Client: The target is a bacterial carrier domain-containing protein.

Target sequence: MSAANDPEIAAQVRQIVAEALALDPATVKNESLLMADLGAESLDYLDIVFKIERTFGIQITRGEMQKAARGDMSEEEFAPGGVVSEKGLERLRELMPEAKDRIVPGLRPVQILGLFSVQTFVNMVEAKKRGVVV

Starting minibinder sequence: SSPEENAKEIDEYMEKLAAQFDKMYEDLDASGDYSEYDEEVLDRREEILMNMLEEMKKSGASMDAVLLFLFYYIIYLLHN

Modelled complex:
């Protein structure tokens, strides 16, 4: 998978993340992990997403919210006993291919937001603007 | 709380959020305001979501449930 490389989108996402986290934009890189590298907390994710929505004019596509992430899996099939199943891991790798090296057996659902990098958001915004479902 | 209780709780909150968004859009259709990019509409969705998160926390939802709820919402918004 090639790098998602509209440089204007990437620069806007870096700026949004920097503003949401009160960081110097020069210190935010596309590969920066939101939690581990930049210190993001749960509400910061919402602030980032709200800013992305406004900046890029994101429209909600109506549908069952859980299906966007789990596909046809029930929560029990996705994370039986609180650990993401192999089928669940495969789905996460589809959603976040840039994080594939960290999507490994033993992953728990609480750890999923820790997989997000600036690149994760760049990829999602680019796909949404192209109208590509992936 | 157990993984099974968290999963049921998350599904219930996600269904409730979806119903509140649907109601908001039905009201907009009835009023003749069709712009989904209208800043007031975006503020309204934001308020609905923030109120839902407060309700989850006030009801004793675990941090695990809140984090997974946020993941589902983010994918719903940006991937779907």
């Amino acid at each position: 998978m090639s790098a998602a490389n509209d440089p204007e989108i990437a620069a806007q996402v870096r700026q949004i993340v920097a503003e949401a986290l009160a960081l110097d934009p020069a210190t935010v890189k596309n590969e920066s992990l939101l939690m581990a590298d930049l210190g993001a907390e749960s509400l910061d994710y919402l602030d980032i997403v709200f800013k992305i929505e406004r900046t890029f004019g994101i429209q909600i596509t109506r549908g069952e919210m859980q299906k966007a992430a789990r596909g046809d899996m029930s929560e029990e099939e996705f994370a039986p006993g609180g650990v993401v199943s192999e089928k669940g891991l495969e789905r996460l790798r589809e959603l976040m291919p840039e994080a594939k090296d960290r999507i490994v057996p033993g992953l728990r659902p609480v750890q999923i937001l820790g997989l997000f990098s600036v690149q994760t958001f760049v990829n999602m915004v680019e796909a949404k603007k192209r109208g590509v479902v992936v | 709380s157990s993984p099974e209780e968290n999963a049921k709780e998350i599904d219930e909150y996600m269904e409730k959020l979806a119903a509140q968004f649907d109601k908001m859009y039905e009201d907009l259709d009835a009023s003749g305001d069709y712009s989904e990019y209208d800043e007031e509409v975006l503020d309204r969705r934001e308020e609905i979501l923030m109120n839902m998160l407060e309700e989850m926390k006030k009801s004793g939802a675990s941090m695990d449930a809140v984090l997974l709820f946020l993941f589902y919402y983010i994918i719903y918004l940006l991937h779907n």

Consultant: Every structure and binding outcome we discuss is computed rather than measured.

Client: Binder Tyr37, in helix 2, packs against and hydrogen-bonds to the target's Gly57 backbone and Gln59. Briefly, what is the expected effect of Y37F?

Consultant: Essentially none is expected. Phe37 lacks the hydroxyl and makes no lasting contact, suggesting those bonds add little. The starting design remains the template, the best so far, on which each candidate is built.

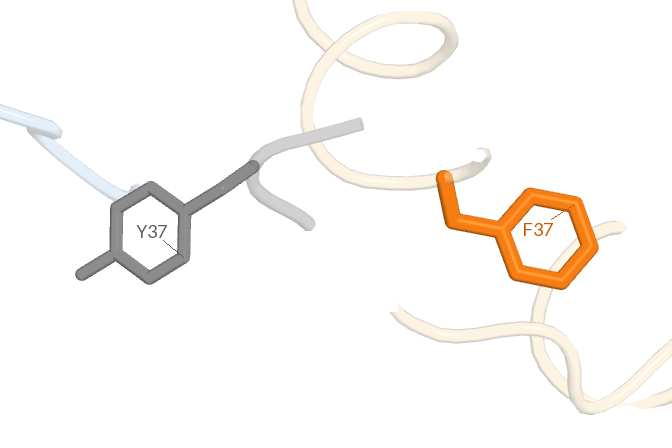
Y37F, with the old binder overlaid on the new pose, old side chain gray and new orange; target residues, blue in close-ups, are too distant to appear. The close-ups each come from a single predicted structure, whose polar contacts are dashed; only those that persist from model to model count as bonds in the text.

Client: Binder Glu36, in helix 2, grazes target Gln59 and Ile60. If we make E36M, do we lose affinity?

Consultant: No, predicted affinity is kept. Met36 rests against target Gln59, while binder Tyr37 loses its hydrogen bond to target Gly57, possibly an even trade. The template stays.

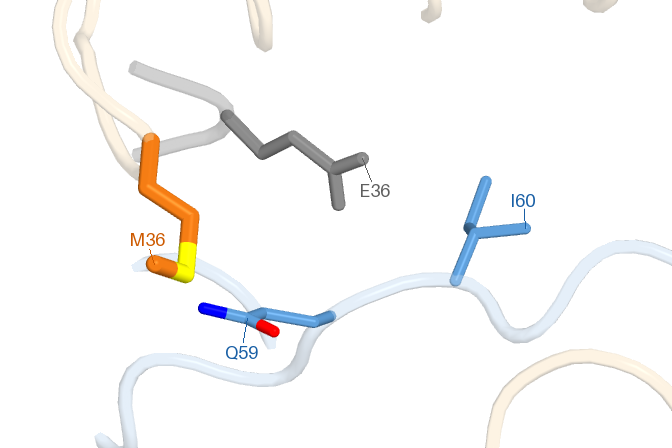
E36M beside target Gln59 and Ile60.

Client: Binder Leu53, in helix 2, sits against target Leu46. Quick check on L53E: gain, loss, or wash?

Consultant: A predicted loss. Glu53 only brushes target Ser42 and Leu43. Although binder Leu67 gains contact with target Met35, a carboxylate is probably a poor replacement for leucine-to-leucine packing. We keep leucine.

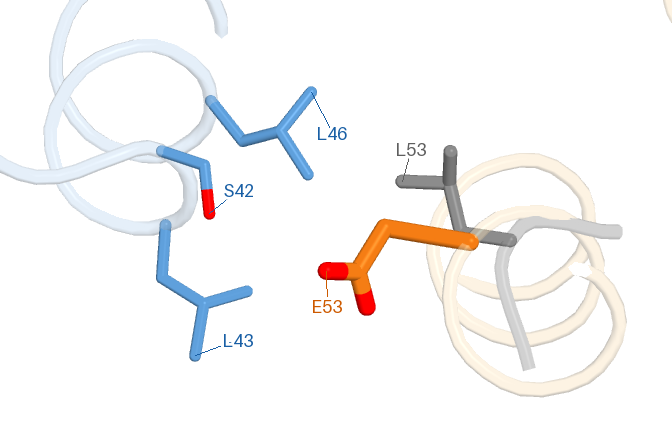
L53E with target Ser42, Leu43 and Leu46.

Client: Back to binder Tyr37, which bonds to target Gly57 and Gln59. Is Y37H worth pursuing?

Consultant: Not for binding, which is predicted to be similar. His37 has no stable contact, and the pose shifts: binder Tyr13 and Leu17 engage the target's Ser42–Leu43 patch, while binder Pro3 and Ala7 leave target Gly81, Gly82 and Glu75. The tyrosine again looks dispensable, though the template retains it.

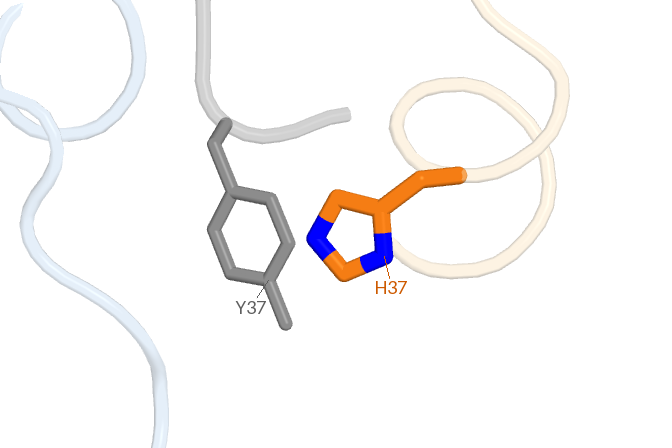
Y37H, with the old binder overlaid on the new pose and no target residue near enough to draw.

Client: Binder Tyr72, in helix 3, lies against target Ala69 and Arg70 and hydrogen-bonds to Glu75. Would you classify binding with Y72L as increased, decreased, or unchanged?

Consultant: Decreased, in the prediction. Leu72 merely skims target Met65, Ala69 and Arg70, and binder Met50 loses target Phe50. A branched, wholly nonpolar side chain may suit this partly charged patch poorly. The template stands.

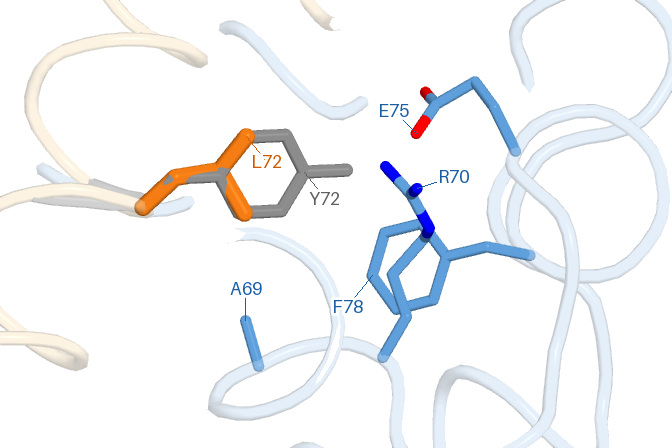
Y72L among target Ala69, Arg70, Glu75 and Phe78.

Client: Binder Glu39, in helix 2, forms a salt bridge with target Arg54. Could E39D give a tighter hold?

Consultant: No, the modelled hold stays similar. The shorter Asp39 keeps the bridge, so either acid seems adequate. Binder Pro3 slips off target Gly81, and we leave the mutation out.

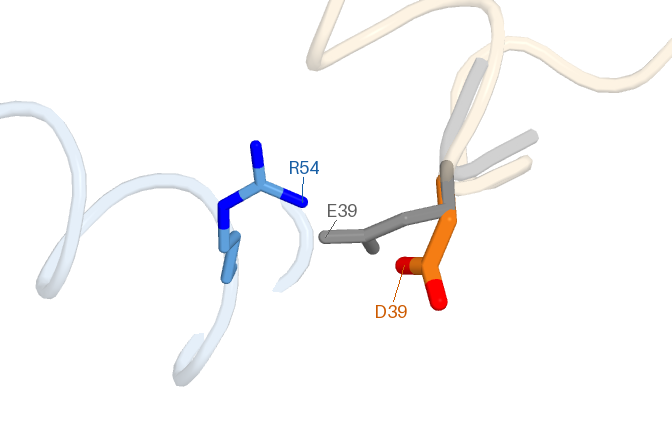
E39D beside target Arg54.

Client: Binder His79, ending helix 3, contacts target Leu95 and Val134. What should I report for H79N?

Consultant: It is expected to enhance binding. Asn79 still touches target Val134 and hydrogen-bonds to the backbones of target Ala68 and Val134. Binder Asn80 gains packing against target Thr61, while binder Leu42 loses target Glu53. The compact amide probably helps by pairing with available backbone groups. This candidate becomes the template.

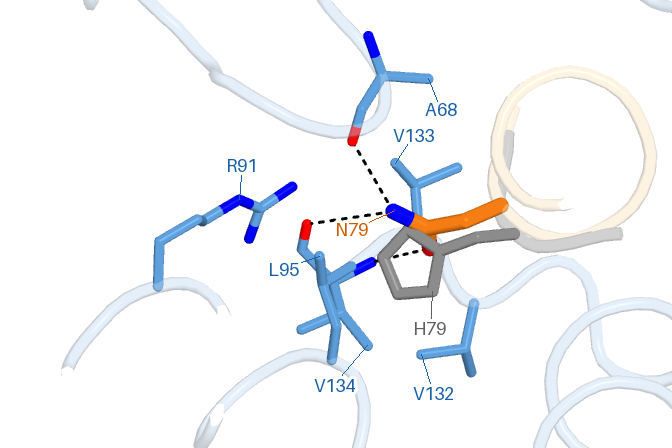
H79N with target Ala68, Leu95 and Val134 among the surrounding residues.

Client: Binder Lys57, in helix 2, has no persistent target contact. Does K57Q cost affinity?

Consultant: No, computed affinity holds. Gln57 finds no regular partner either, so the charge here seems unimportant. The template keeps lysine.

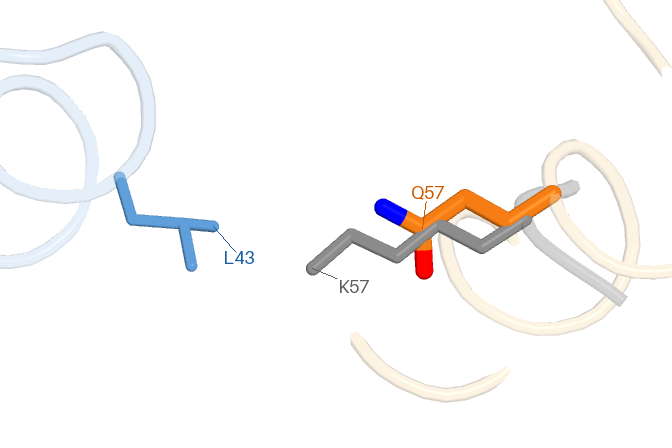
K57Q near target Leu43.

Client: Binder Tyr76, in helix 3, contacts target Ile60 and Met65 and hydrogen-bonds to the Thr61 backbone. Is Y76F a gain, loss, or wash?

Consultant: A predicted wash. Phe76 gives up that bond and lies against target Gly63 and Met65. Target Ile60 gains binder Tyr25 but loses binder Leu77, and binder Asn80 stops packing against target Thr61. The ring alone appears sufficient, but the template is unchanged.

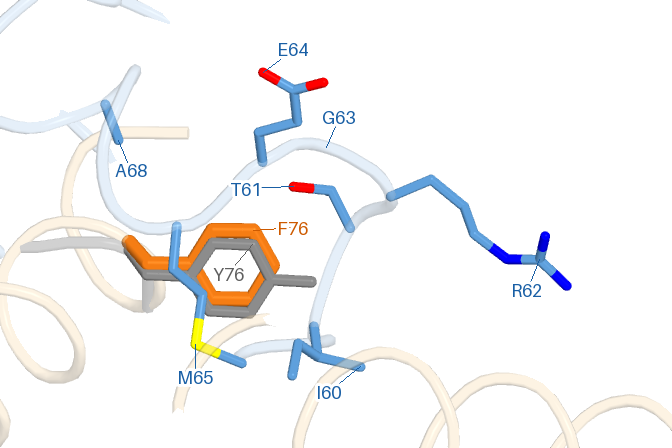
Y76F alongside target Ile60 through Met65 and Ala68.

Client: The binder's terminal Asn80 rests on target Thr61, bonds to its backbone, and uses its own backbone to bond to target Thr61 and Lys128. Is N80L worth pursuing?

Consultant: No, it is predicted to bind worse. Leu80 keeps its own backbone bonds and meets target Gly63 and Ala68, but its side chain cannot hydrogen-bond. Losing the amide's bond probably outweighs the new packing, so asparagine stays.

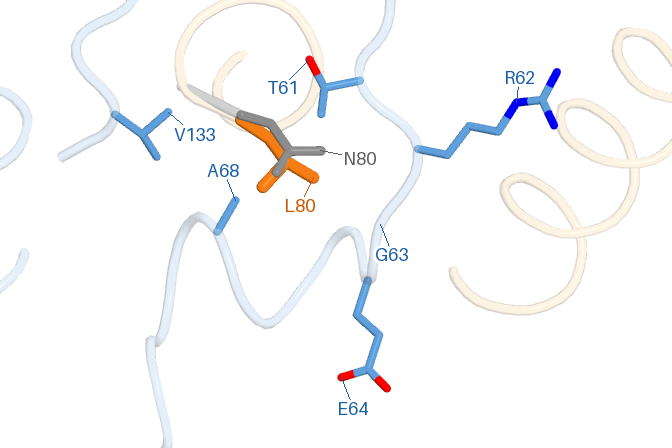
N80L with target Thr61, Gly63, Ala68 and neighbors.

Client: Binder Glu15, in helix 1, just reaches target Gln66. How would you classify binding with E15D?

Consultant: Unchanged, as modelled. Asp15 also only grazes that glutamine, probably too lightly for length to matter. We keep the template.

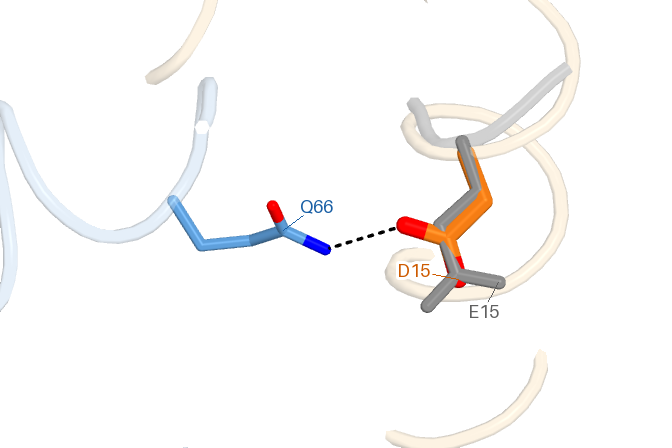
E15D beside target Gln66.

Client: Binder Ala7, in helix 1, touches target Glu75. Could A7I tighten the hold?

Consultant: No, the expected hold is similar. Ile7 touches the same glutamate. Binder Ala18 and Leu42 pick up target Met65 and Glu53 respectively, but binder Asp11 approaches target Glu75, where repulsion may offset those gains. Alanine stays.

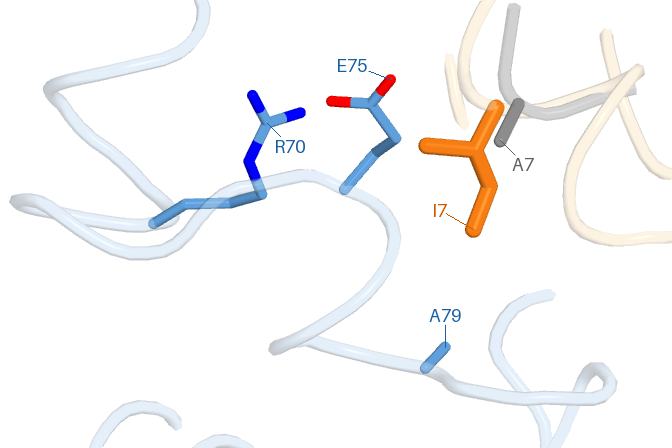
A7I with target Arg70, Glu75 and Ala79.

Client: And the short answer for A7Y, replacing that same alanine against target Glu75?

Consultant: No appreciable effect is expected. Tyr7 spreads across target Glu75, Ala79 and Pro109, and binder Ala18 and Tyr25 gain target Met65 and Ile60. Binder Asp11 again nears target Glu75. Extra bulk here seems to buy little, and the template stands.

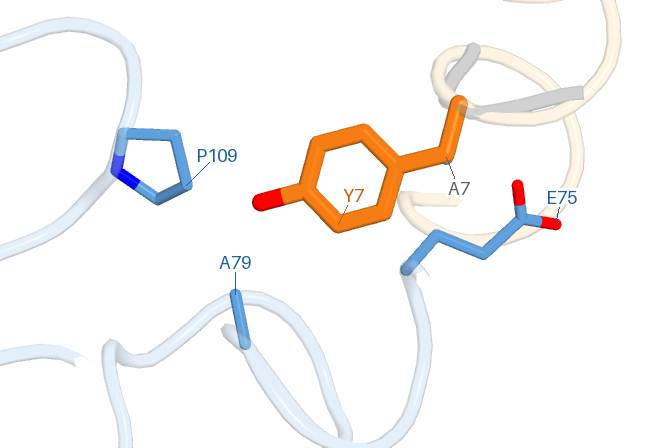
A7Y with target Glu75, Ala79 and Pro109.

Client: Binder Leu78, in helix 3, nestles among target Ile58, Phe121 and Met124. If we make L78D, do we lose affinity?

Consultant: No, predicted affinity is kept. The pose shifts, leaving Asp78 brushing target Gln59, Thr61 and Lys128. Binder Tyr76 gains target Gln66, binder Ile74 loses target Val49, and binder Asn80 loses packing and a backbone bond with target Thr61. The shift may spare the charge from burial, but the contacts don't explain why losing so much packing is tolerated. Leucine stays.

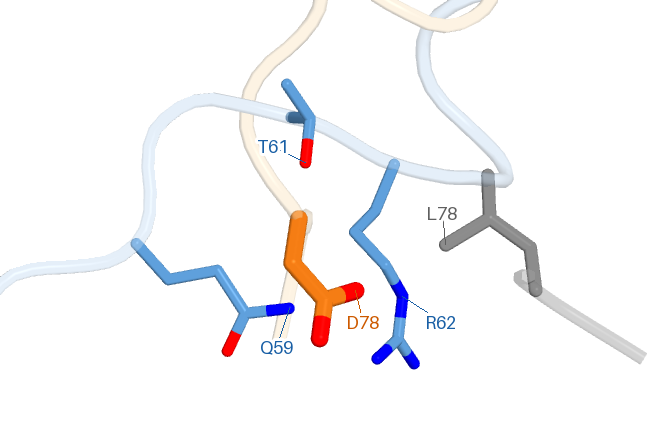
L78D near target Gln59, Thr61 and Arg62, with the old binder overlaid on the new pose.

Client: Binder Asp43, in helix 2, salt-bridges to target Arg54. D43R: gain, loss, or wash?

Consultant: A wash, by prediction. Arg43 makes only glancing contact with that arginine. Tolerating a charge reversal suggests the bridge contributes little. The mutation is not carried forward.

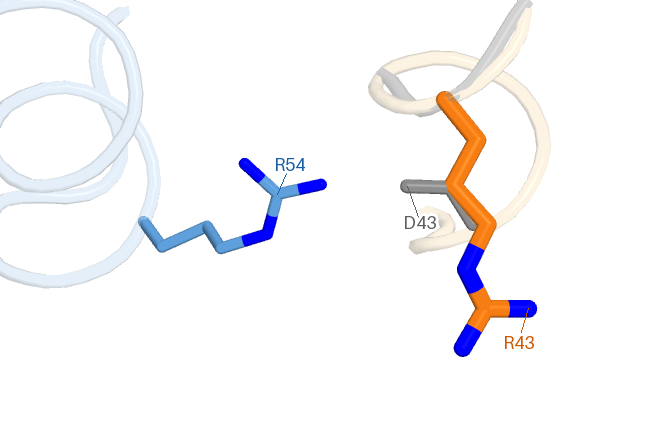
D43R beside target Arg54.

Client: Returning to binder Tyr72, against target Ala69 and Arg70 and bonded to Glu75, is Y72H worth pursuing?

Consultant: Yes, it is predicted to bind better, and it joins H79N in the template. Yet His72 has no consistent target contact, binder Arg45 leaves target Ile60, and binder Asn80 loses packing and a backbone bond with target Thr61. These contacts don't explain the gain. A small polar ring may be easier to accommodate here than either tyrosine or leucine.

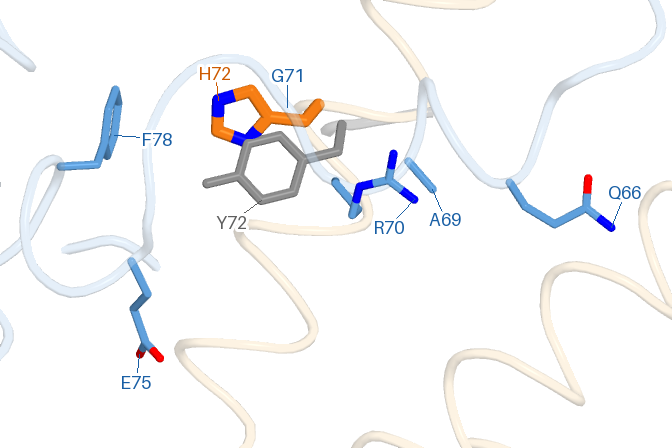
Y72H with target Ala69, Arg70, Glu75 and neighbors.

Client: Binder Phe71, in helix 3, sits among target Leu92, Leu95, Ile112, Leu113 and Phe116. Is binding increased, decreased, or unchanged with F71I?

Consultant: Predicted binding is decreased. Ile71 reaches only target Ile112 and Leu113, probably underfilling a hydrophobic pocket that the ring spans. Binder Asp33 also trades its backbone bond to target Arg54 for a salt bridge. We keep phenylalanine.

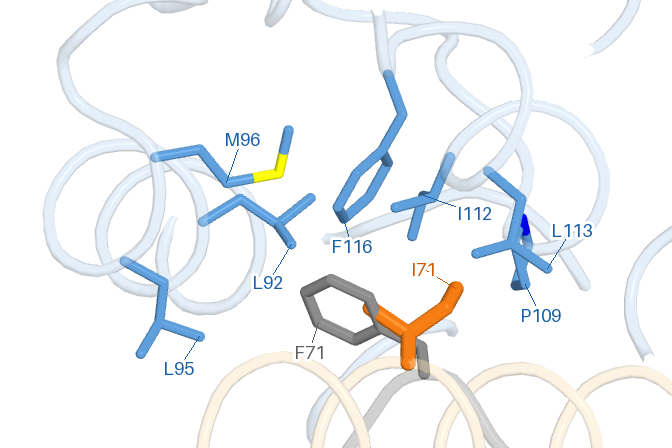
F71I amid target residues including Leu92, Leu95, Ile112, Leu113 and Phe116.

Client: One turn along, binder Ile75 contacts target Leu95 and Met124. Could I75M give a tighter hold?

Consultant: No, a looser hold is predicted. Met75 keeps both partners and adds target Phe116, but binder Tyr76 loses target Ile60. The longer, flexible chain may cost more to order, or disturb its neighbor. Isoleucine stays.

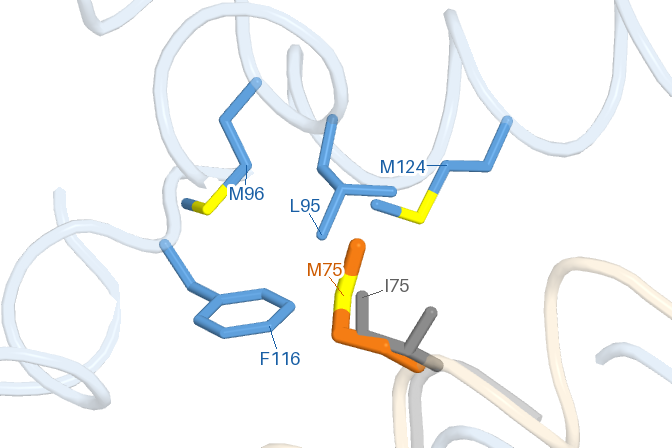
I75M with target Leu95, Met96, Phe116 and Met124.

Client: Binder Leu67, early in helix 3, leans on target Val110. What effect is expected from L67F?

Consultant: It is expected to diminish binding. Phe67 reaches target Met35, Ser42, Val110 and Leu113, but the pose shifts. Binder Pro3 gains target Gly81 and Gly82, and binder Asp11 bridges to target Arg70, while binder Tyr13 and Leu17 leave the target's Ser42–Leu43 patch. The ring's bulk may force a poorer overall fit, so the template stands.

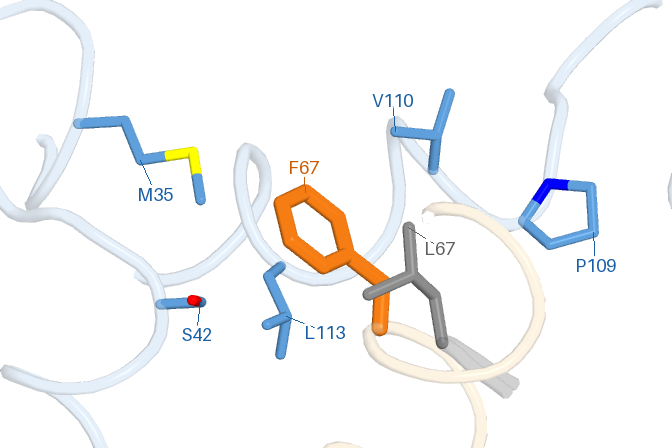
L67F with target Met35, Ser42, Pro109, Val110 and Leu113.

Client: Which design is best overall?

Consultant: Y72H/H79N, predicted to bind far better than the start, with a confidently modelled interface.

Its sequence: SSPEENAKEIDEYMEKLAAQFDKMYEDLDASGDYSEYDEEVLDRREEILMNMLEEMKKSGASMDAVLLFLFHYIIYLLNN

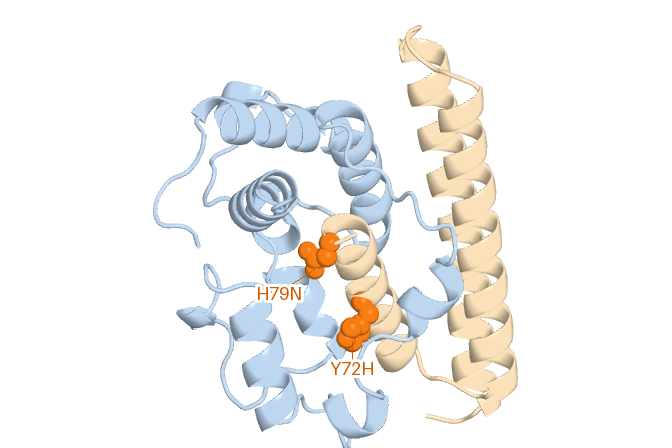
The whole Y72H/H79N complex, with the target pale blue, the binder pale orange and the mutated side chains as orange spheres.

Client: So what does this target want from a binder?

Consultant: The predictions favor a hydrophobic face on helix 3: binder Phe71 in the pocket around target Leu92 and Phe116, binder Ile75 against target Leu95 and Met124, and binder Leu67 against target Val110. Binder Leu70, Ile74, Tyr76, Leu77 and Leu78 extend that face, although position 76 tolerates phenylalanine and 78 even aspartate. In the final pose, binder Tyr13 and Leu17 cover target Leu43, while binder Asp27, Asp38 and Arg45 pair with target Lys51, Arg54 and Glu53 respectively; no candidate isolates these contributions.

Around that face, the predictions favor compact polar side chains: histidine at binder position 72 and asparagines at 79 and 80. The mutations at binder positions 7, 15, 36, 37, 39, 43 and 57 make little predicted difference. What the predictions disfavor is glutamate at binder position 53, leucine at 72 or 80, isoleucine at 71, and the longer or bulkier Met75 and Phe67, even though both touch more of the target.